A glutamate on a strand stands out among the many arginines of this site on an RNA 2',3'-cyclic phosphodiesterase from the TACK group. The binder is a nanobody, numbered sequentially along its chain. All structures are computed rather than measured, as is every verdict on whether a mutation strengthens, weakens or maintains binding.

Target: MREEVLRVFIAIEIKDQDVLRNLIRIRDLIASSGADVKPVEDENIHLTLRFIGEVPVSVVEEVCNVLANLKHSRFEMHVKGVGVFPTIHRPRVVWAGIAEGSSELIELHNMVERELHRLRVPADREEFTPHITLLRVKSGKGVDKLVKLIEEFKDADFGATPVERIVLKKSTLTPRGPIYTDMCYKSLD

Starting nanobody: QVQLQESGGGLVQPGGSLTLSCAASGYDSSEYDMGWFRQAPGKENEGVAAISPSGRLTTYADSVKGRFTISRDNAKDTVYLRMNSLKPEDTAIYYCASLEDEDRPYLSDSYWGQGTQVTVSS

Each variant is compared with the template, the best design so far.

## Leu57 to aspartate

Q: What does L57D do in CDR2?

A: It is expected to hurt badly. The binder's Leu57 rests against target Val5 and Glu54, whereas the variant cannot be placed reliably. Aspartate probably sacrifices nonpolar contact while bringing one acid near another.

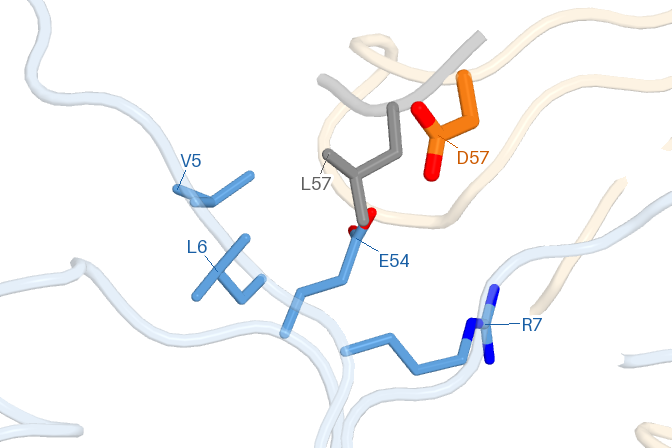
L57D, with the old side chain gray, the new one orange, and target Val5, Leu6, Arg7 and Glu54 blue. Only one of the repeated predictions is pictured each time, with dashes for its possible hydrogen bonds; only those that persist from model to model count as bonds in the text.

## Ser54 to glycine

Q: How does S54G fare in CDR2?

A: It ranks far lower. The binder's Ser54 hydrogen-bonds to target Glu54 through both side chain and backbone, but glycine only grazes it. CDR3 also loses hydrogen bonds, suggesting that the serine helps position the whole nanobody.

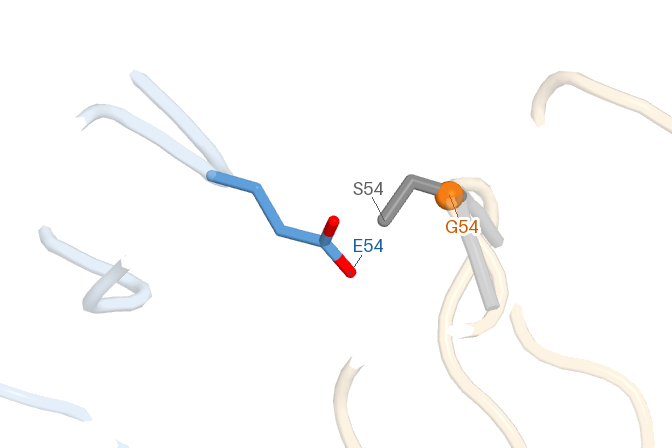
S54G beside target Glu54.

## Tyr106 to arginine

Q: What follows from Y106R in CDR3?

A: It is predicted to be harmless, with no clear gain. Arginine keeps the tyrosine's contact with target Glu126, touches Phe85 and hydrogen-bonds to Thr129. Either long side chain seems to serve, and the template keeps tyrosine.

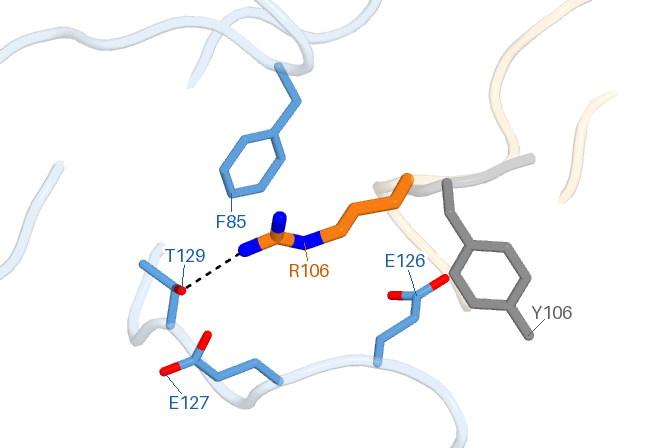
Y106R with target Phe85, Glu126 and Thr129.

## Pro105 to phenylalanine

Q: What is the effect of P105F in CDR3?

A: It is computed to be unfavorable. Proline lies against target Phe85, while phenylalanine finds no lasting partner. The binder's Asp103 also loses target His46, Thr48 and Phe51, so the bulky ring may displace the loop.

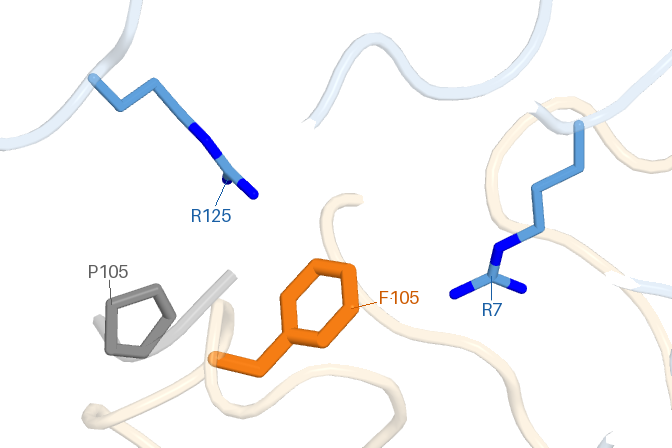
P105F with target Arg7 and Arg125, the old binder overlaid on the new pose.

## Ser54 to arginine

Q: How does S54R compare?

A: It is predicted to be very harmful. The serine's hydrogen bonds to target Glu54 give way to an uncertain binding arrangement. Arginine could pair with glutamate in principle, but is probably too long here.

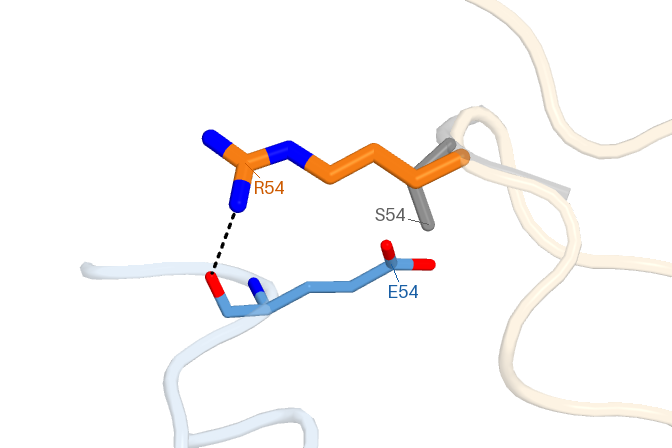
S54R near target Glu54.

## Ser54 to aspartate

Q: And S54D?

A: This variant ranks far lower, and no dependable complex emerges. Aspartate cannot replace the serine's hydroxyl as a donor to target Glu54 and would likely repel it. The position appears to need a small, neutral hydrogen-bond donor.

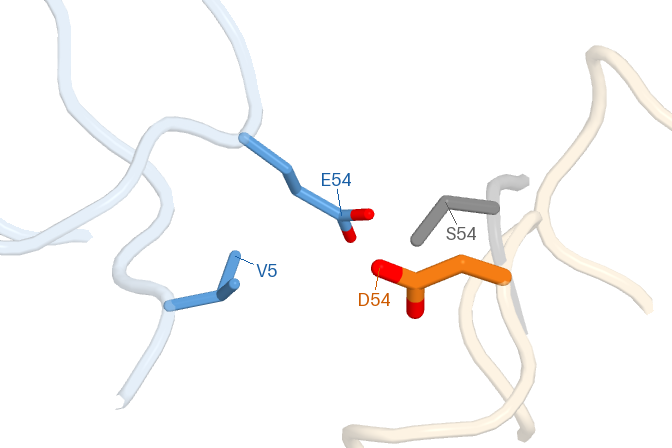
S54D with target Val5 and Glu54.

## Asp103 to glutamate

Q: What does D103E change in CDR3?

A: It is expected to help, and joins the template. Glutamate retains the hydrogen bonds to target His46 and Thr48 and the contact with Phe51. It also reaches target Phe9 and takes over a hydrogen bond to Tyr180 from the binder's Glu102. Greater reach with the same charge plausibly explains the gain.

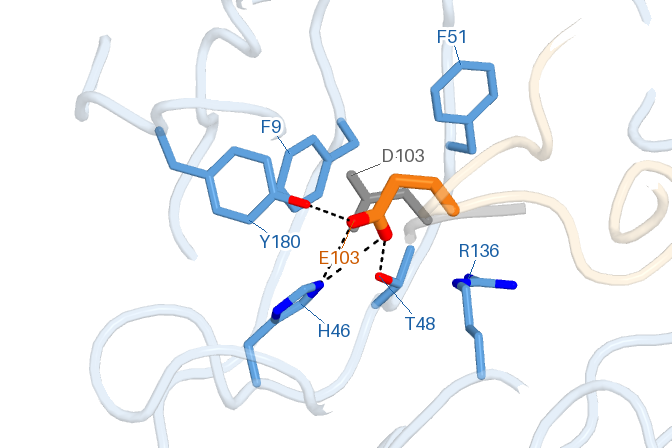
D103E among target Phe9, His46, Thr48, Phe51 and Tyr180.

## Leu57 to tyrosine

Q: Where does L57Y rank?

A: Far below the template. With tyrosine replacing the leucine beside target Val5 and Glu54, the nanobody has no well-defined placement. The rigid ring may not fit where a branched chain does.

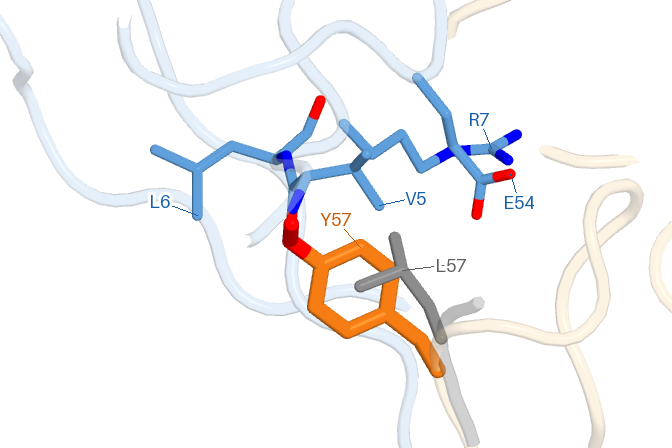
L57Y with target Val5, Leu6, Arg7 and Glu54.

## Asp33 to tyrosine

Q: What happens with D33Y in CDR1?

A: The mutation is predicted to be harmful. Tyrosine leans on target Arg7 and Leu173 but gives up the aspartate's salt bridge to Arg7, and the binder's Ala50 and Thr59 stop nestling against Leu173. The ring's contacts apparently do not repay those losses.

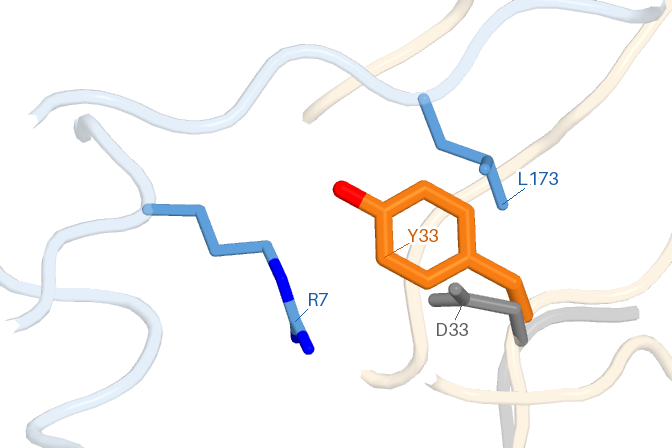
D33Y with target Arg7 and Leu173.

## Ser108 to glycine

Q: How does S108G fare in CDR3?

A: It ranks lower. Serine touches target Arg92, whereas glycine makes no persistent contact. Despite new contacts nearby, the lost side chain and a more flexible loop may carry a net cost.

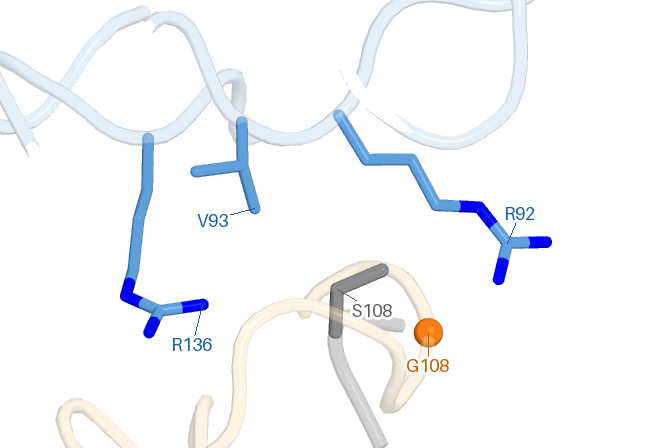
S108G with target Arg92, Val93 and Arg136.

## Leu57 to phenylalanine

Q: What about L57F?

A: It is computed to be strongly unfavorable. Leucine's fit against target Val5 and Glu54 again gives way to an unresolved placement. Since phenylalanine is also nonpolar, shape seems to matter as well as hydrophobicity.

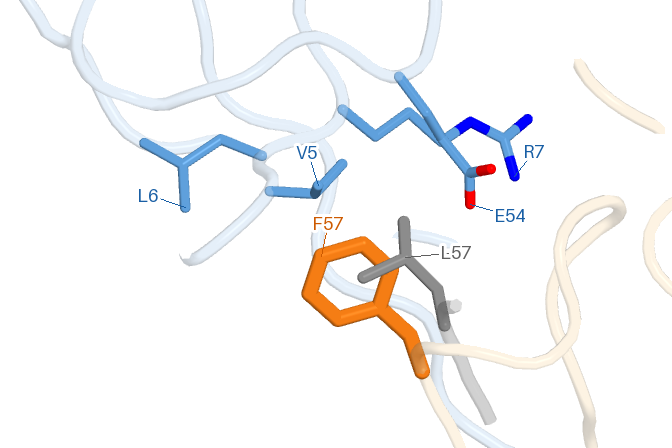
L57F with target Val5, Leu6, Arg7 and Glu54.

## Ser52 to phenylalanine

Q: What does S52F do in CDR2?

A: It is expected to hurt severely. The ring contacts target Arg7, Glu54 and Leu173, but the serine's hydrogen bond to Glu54 is gone. The binder's Glu103 trades target His46 and Thr48 for Arg7 and Ser171, suggesting that the bulk shifts the interface.

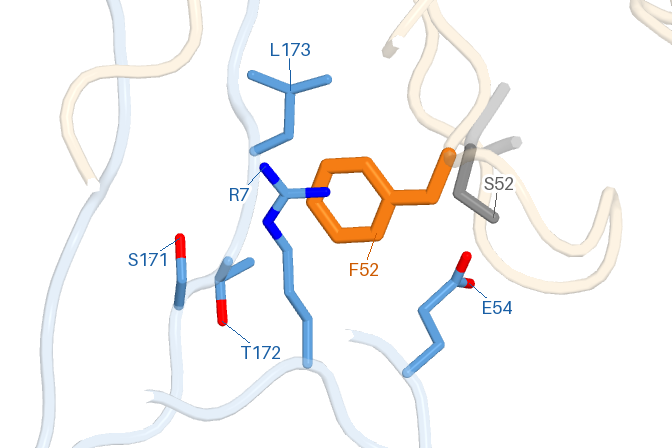
S52F with target Arg7, Glu54 and Leu173.

## Ser52 to glutamate

Q: How does S52E turn out?

A: It ranks far lower, with no trustworthy model of the complex. A hydroxyl that bonded to target Glu54 becomes a longer, negative side chain, probably causing both crowding and repulsion.

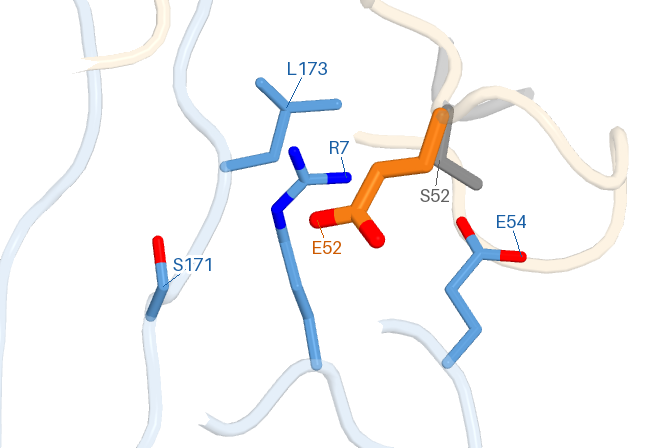
S52E with target Arg7, Glu54 and Leu173.

## Arg56 to glycine

Q: What comes of R56G in CDR2?

A: It is predicted to be highly harmful. Arginine covers target Val5 and hydrogen-bonds to the backbone of Glu3, while glycine merely brushes Val5 and Glu54. Those contacts seem to outweigh the arginine's closeness to positively charged target Arg2.

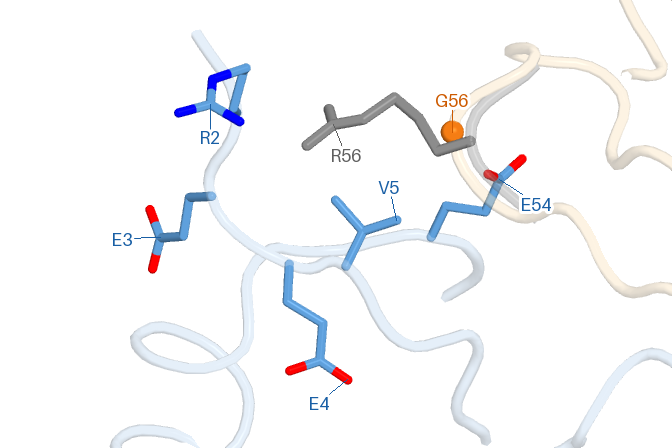
R56G with target Arg2, Glu3, Val5 and Glu54.

## Ser52 to asparagine

Q: And S52N?

A: The result is computed to be very unfavorable. Asparagine still hydrogen-bonds to target Glu54, but the binder's Ser54 loses its bonds to that glutamate, and the binder's Asp33 now sits near the same negative charge. Even modest enlargement seems to upset this network.

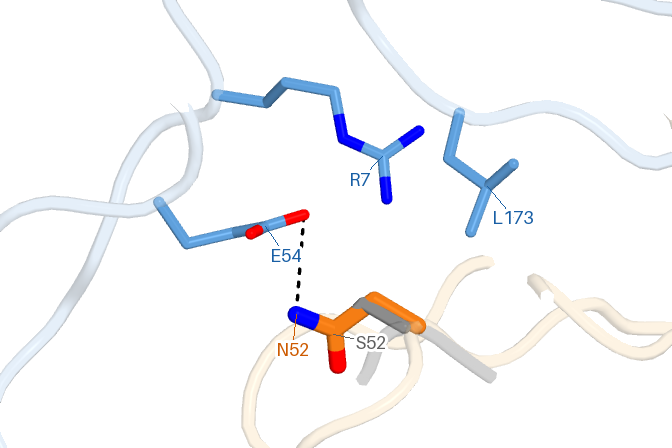
S52N with target Arg7, Glu54 and Leu173.

## Pro105 to isoleucine

Q: How does P105I compare?

A: It ranks higher and is carried forward. Isoleucine keeps the contact with target Phe85, touches Glu126 and makes a backbone hydrogen bond to it, although the binder's Glu103 leaves target Phe9. Replacing proline frees a backbone NH, but phenylalanine does that too, so the compact branched shape probably matters.

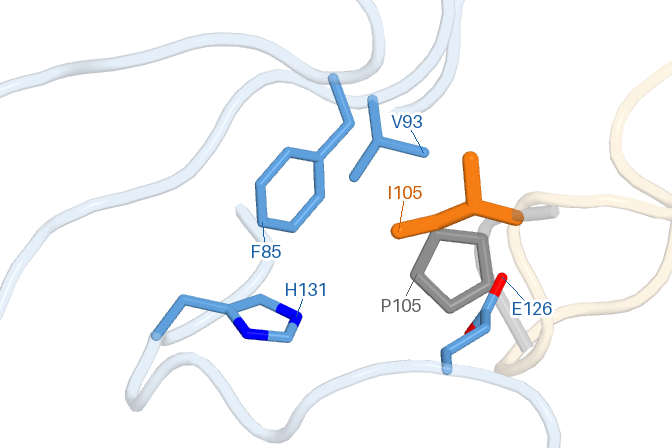
P105I with target Phe85, Val93, Glu126 and His131.

## Pro53 to arginine

Q: What is the effect of P53R in CDR2?

A: It is predicted to be helpful and enters the template. Proline hardly meets target Glu54, and arginine sits near the like charge of target Arg7, so local contacts do not explain the gain.

Shifts elsewhere may contribute: binder Ala50 and Leu99 reach target Thr174 and Leu173, respectively, and binder Glu100 switches its salt bridge from target Lys138 to Lys38. Binder Ser54 and Glu102, however, lose backbone hydrogen bonds.

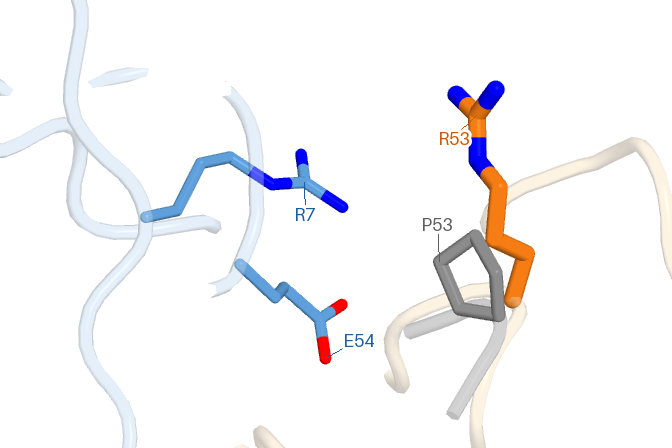
P53R with target Arg7 and Glu54.

## Glu102 to methionine

Q: What does E102M do in CDR3?

A: It is expected to hurt. In this template, glutamate forms a salt bridge with target Arg7, hydrogen-bonds to Ser171 and Tyr180, and lies against Phe51 and Pro178. Methionine only skims target His46, Arg136 and Tyr180, suggesting that the carboxylate holds this residue in place.

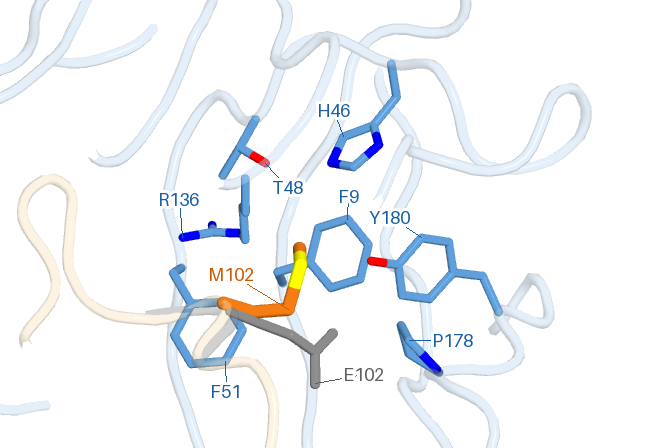
E102M with target His46, Phe51, Arg136, Pro178 and Tyr180.

## The resulting design

The best design carries P53R/D103E/P105I. It ranks far higher than the start, and its interface is predicted with confidence.

Final nanobody: QVQLQESGGGLVQPGGSLTLSCAASGYDSSEYDMGWFRQAPGKENEGVAAISRSGRLTTYADSVKGRFTISRDNAKDTVYLRMNSLKPEDTAIYYCASLEDEERIYLSDSYWGQGTQVTVSS

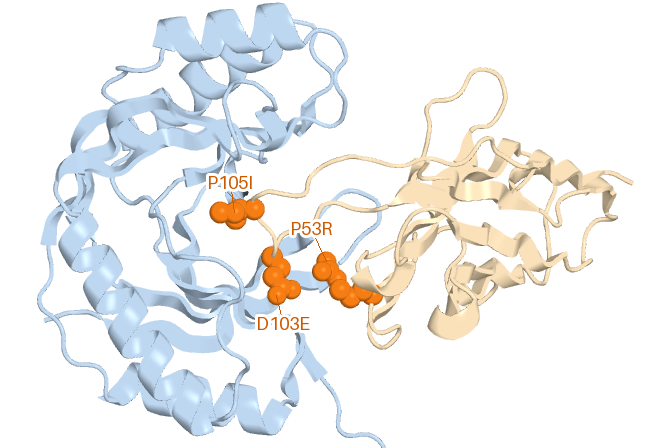
The final complex, with the target pale blue, the binder pale orange and the changed side chains as orange spheres.

## What the target wants

In CDR2, the predictions favor small hydroxyls at binder positions 52 and 54 to bond with target Glu54, and Arg56 and Leu57 against target Val5. Arginine is preferred to proline at binder position 53, for unclear reasons.

The target's basic residues favor acidic partners: binder Asp33 and Glu102 pair with Arg7, and binder Glu103 ends up paired with Arg125 while touching Phe51. Binder position 105 favors isoleucine against target Phe85, position 106 accepts tyrosine or arginine, and position 108 prefers serine to glycine.

On the binder, the predictions argue against larger side chains at 52 and 54, acids at 52, 54 and 57, aromatic rings at 33, 57 and 105, glycine at 54, 56 and 108, and methionine at 102.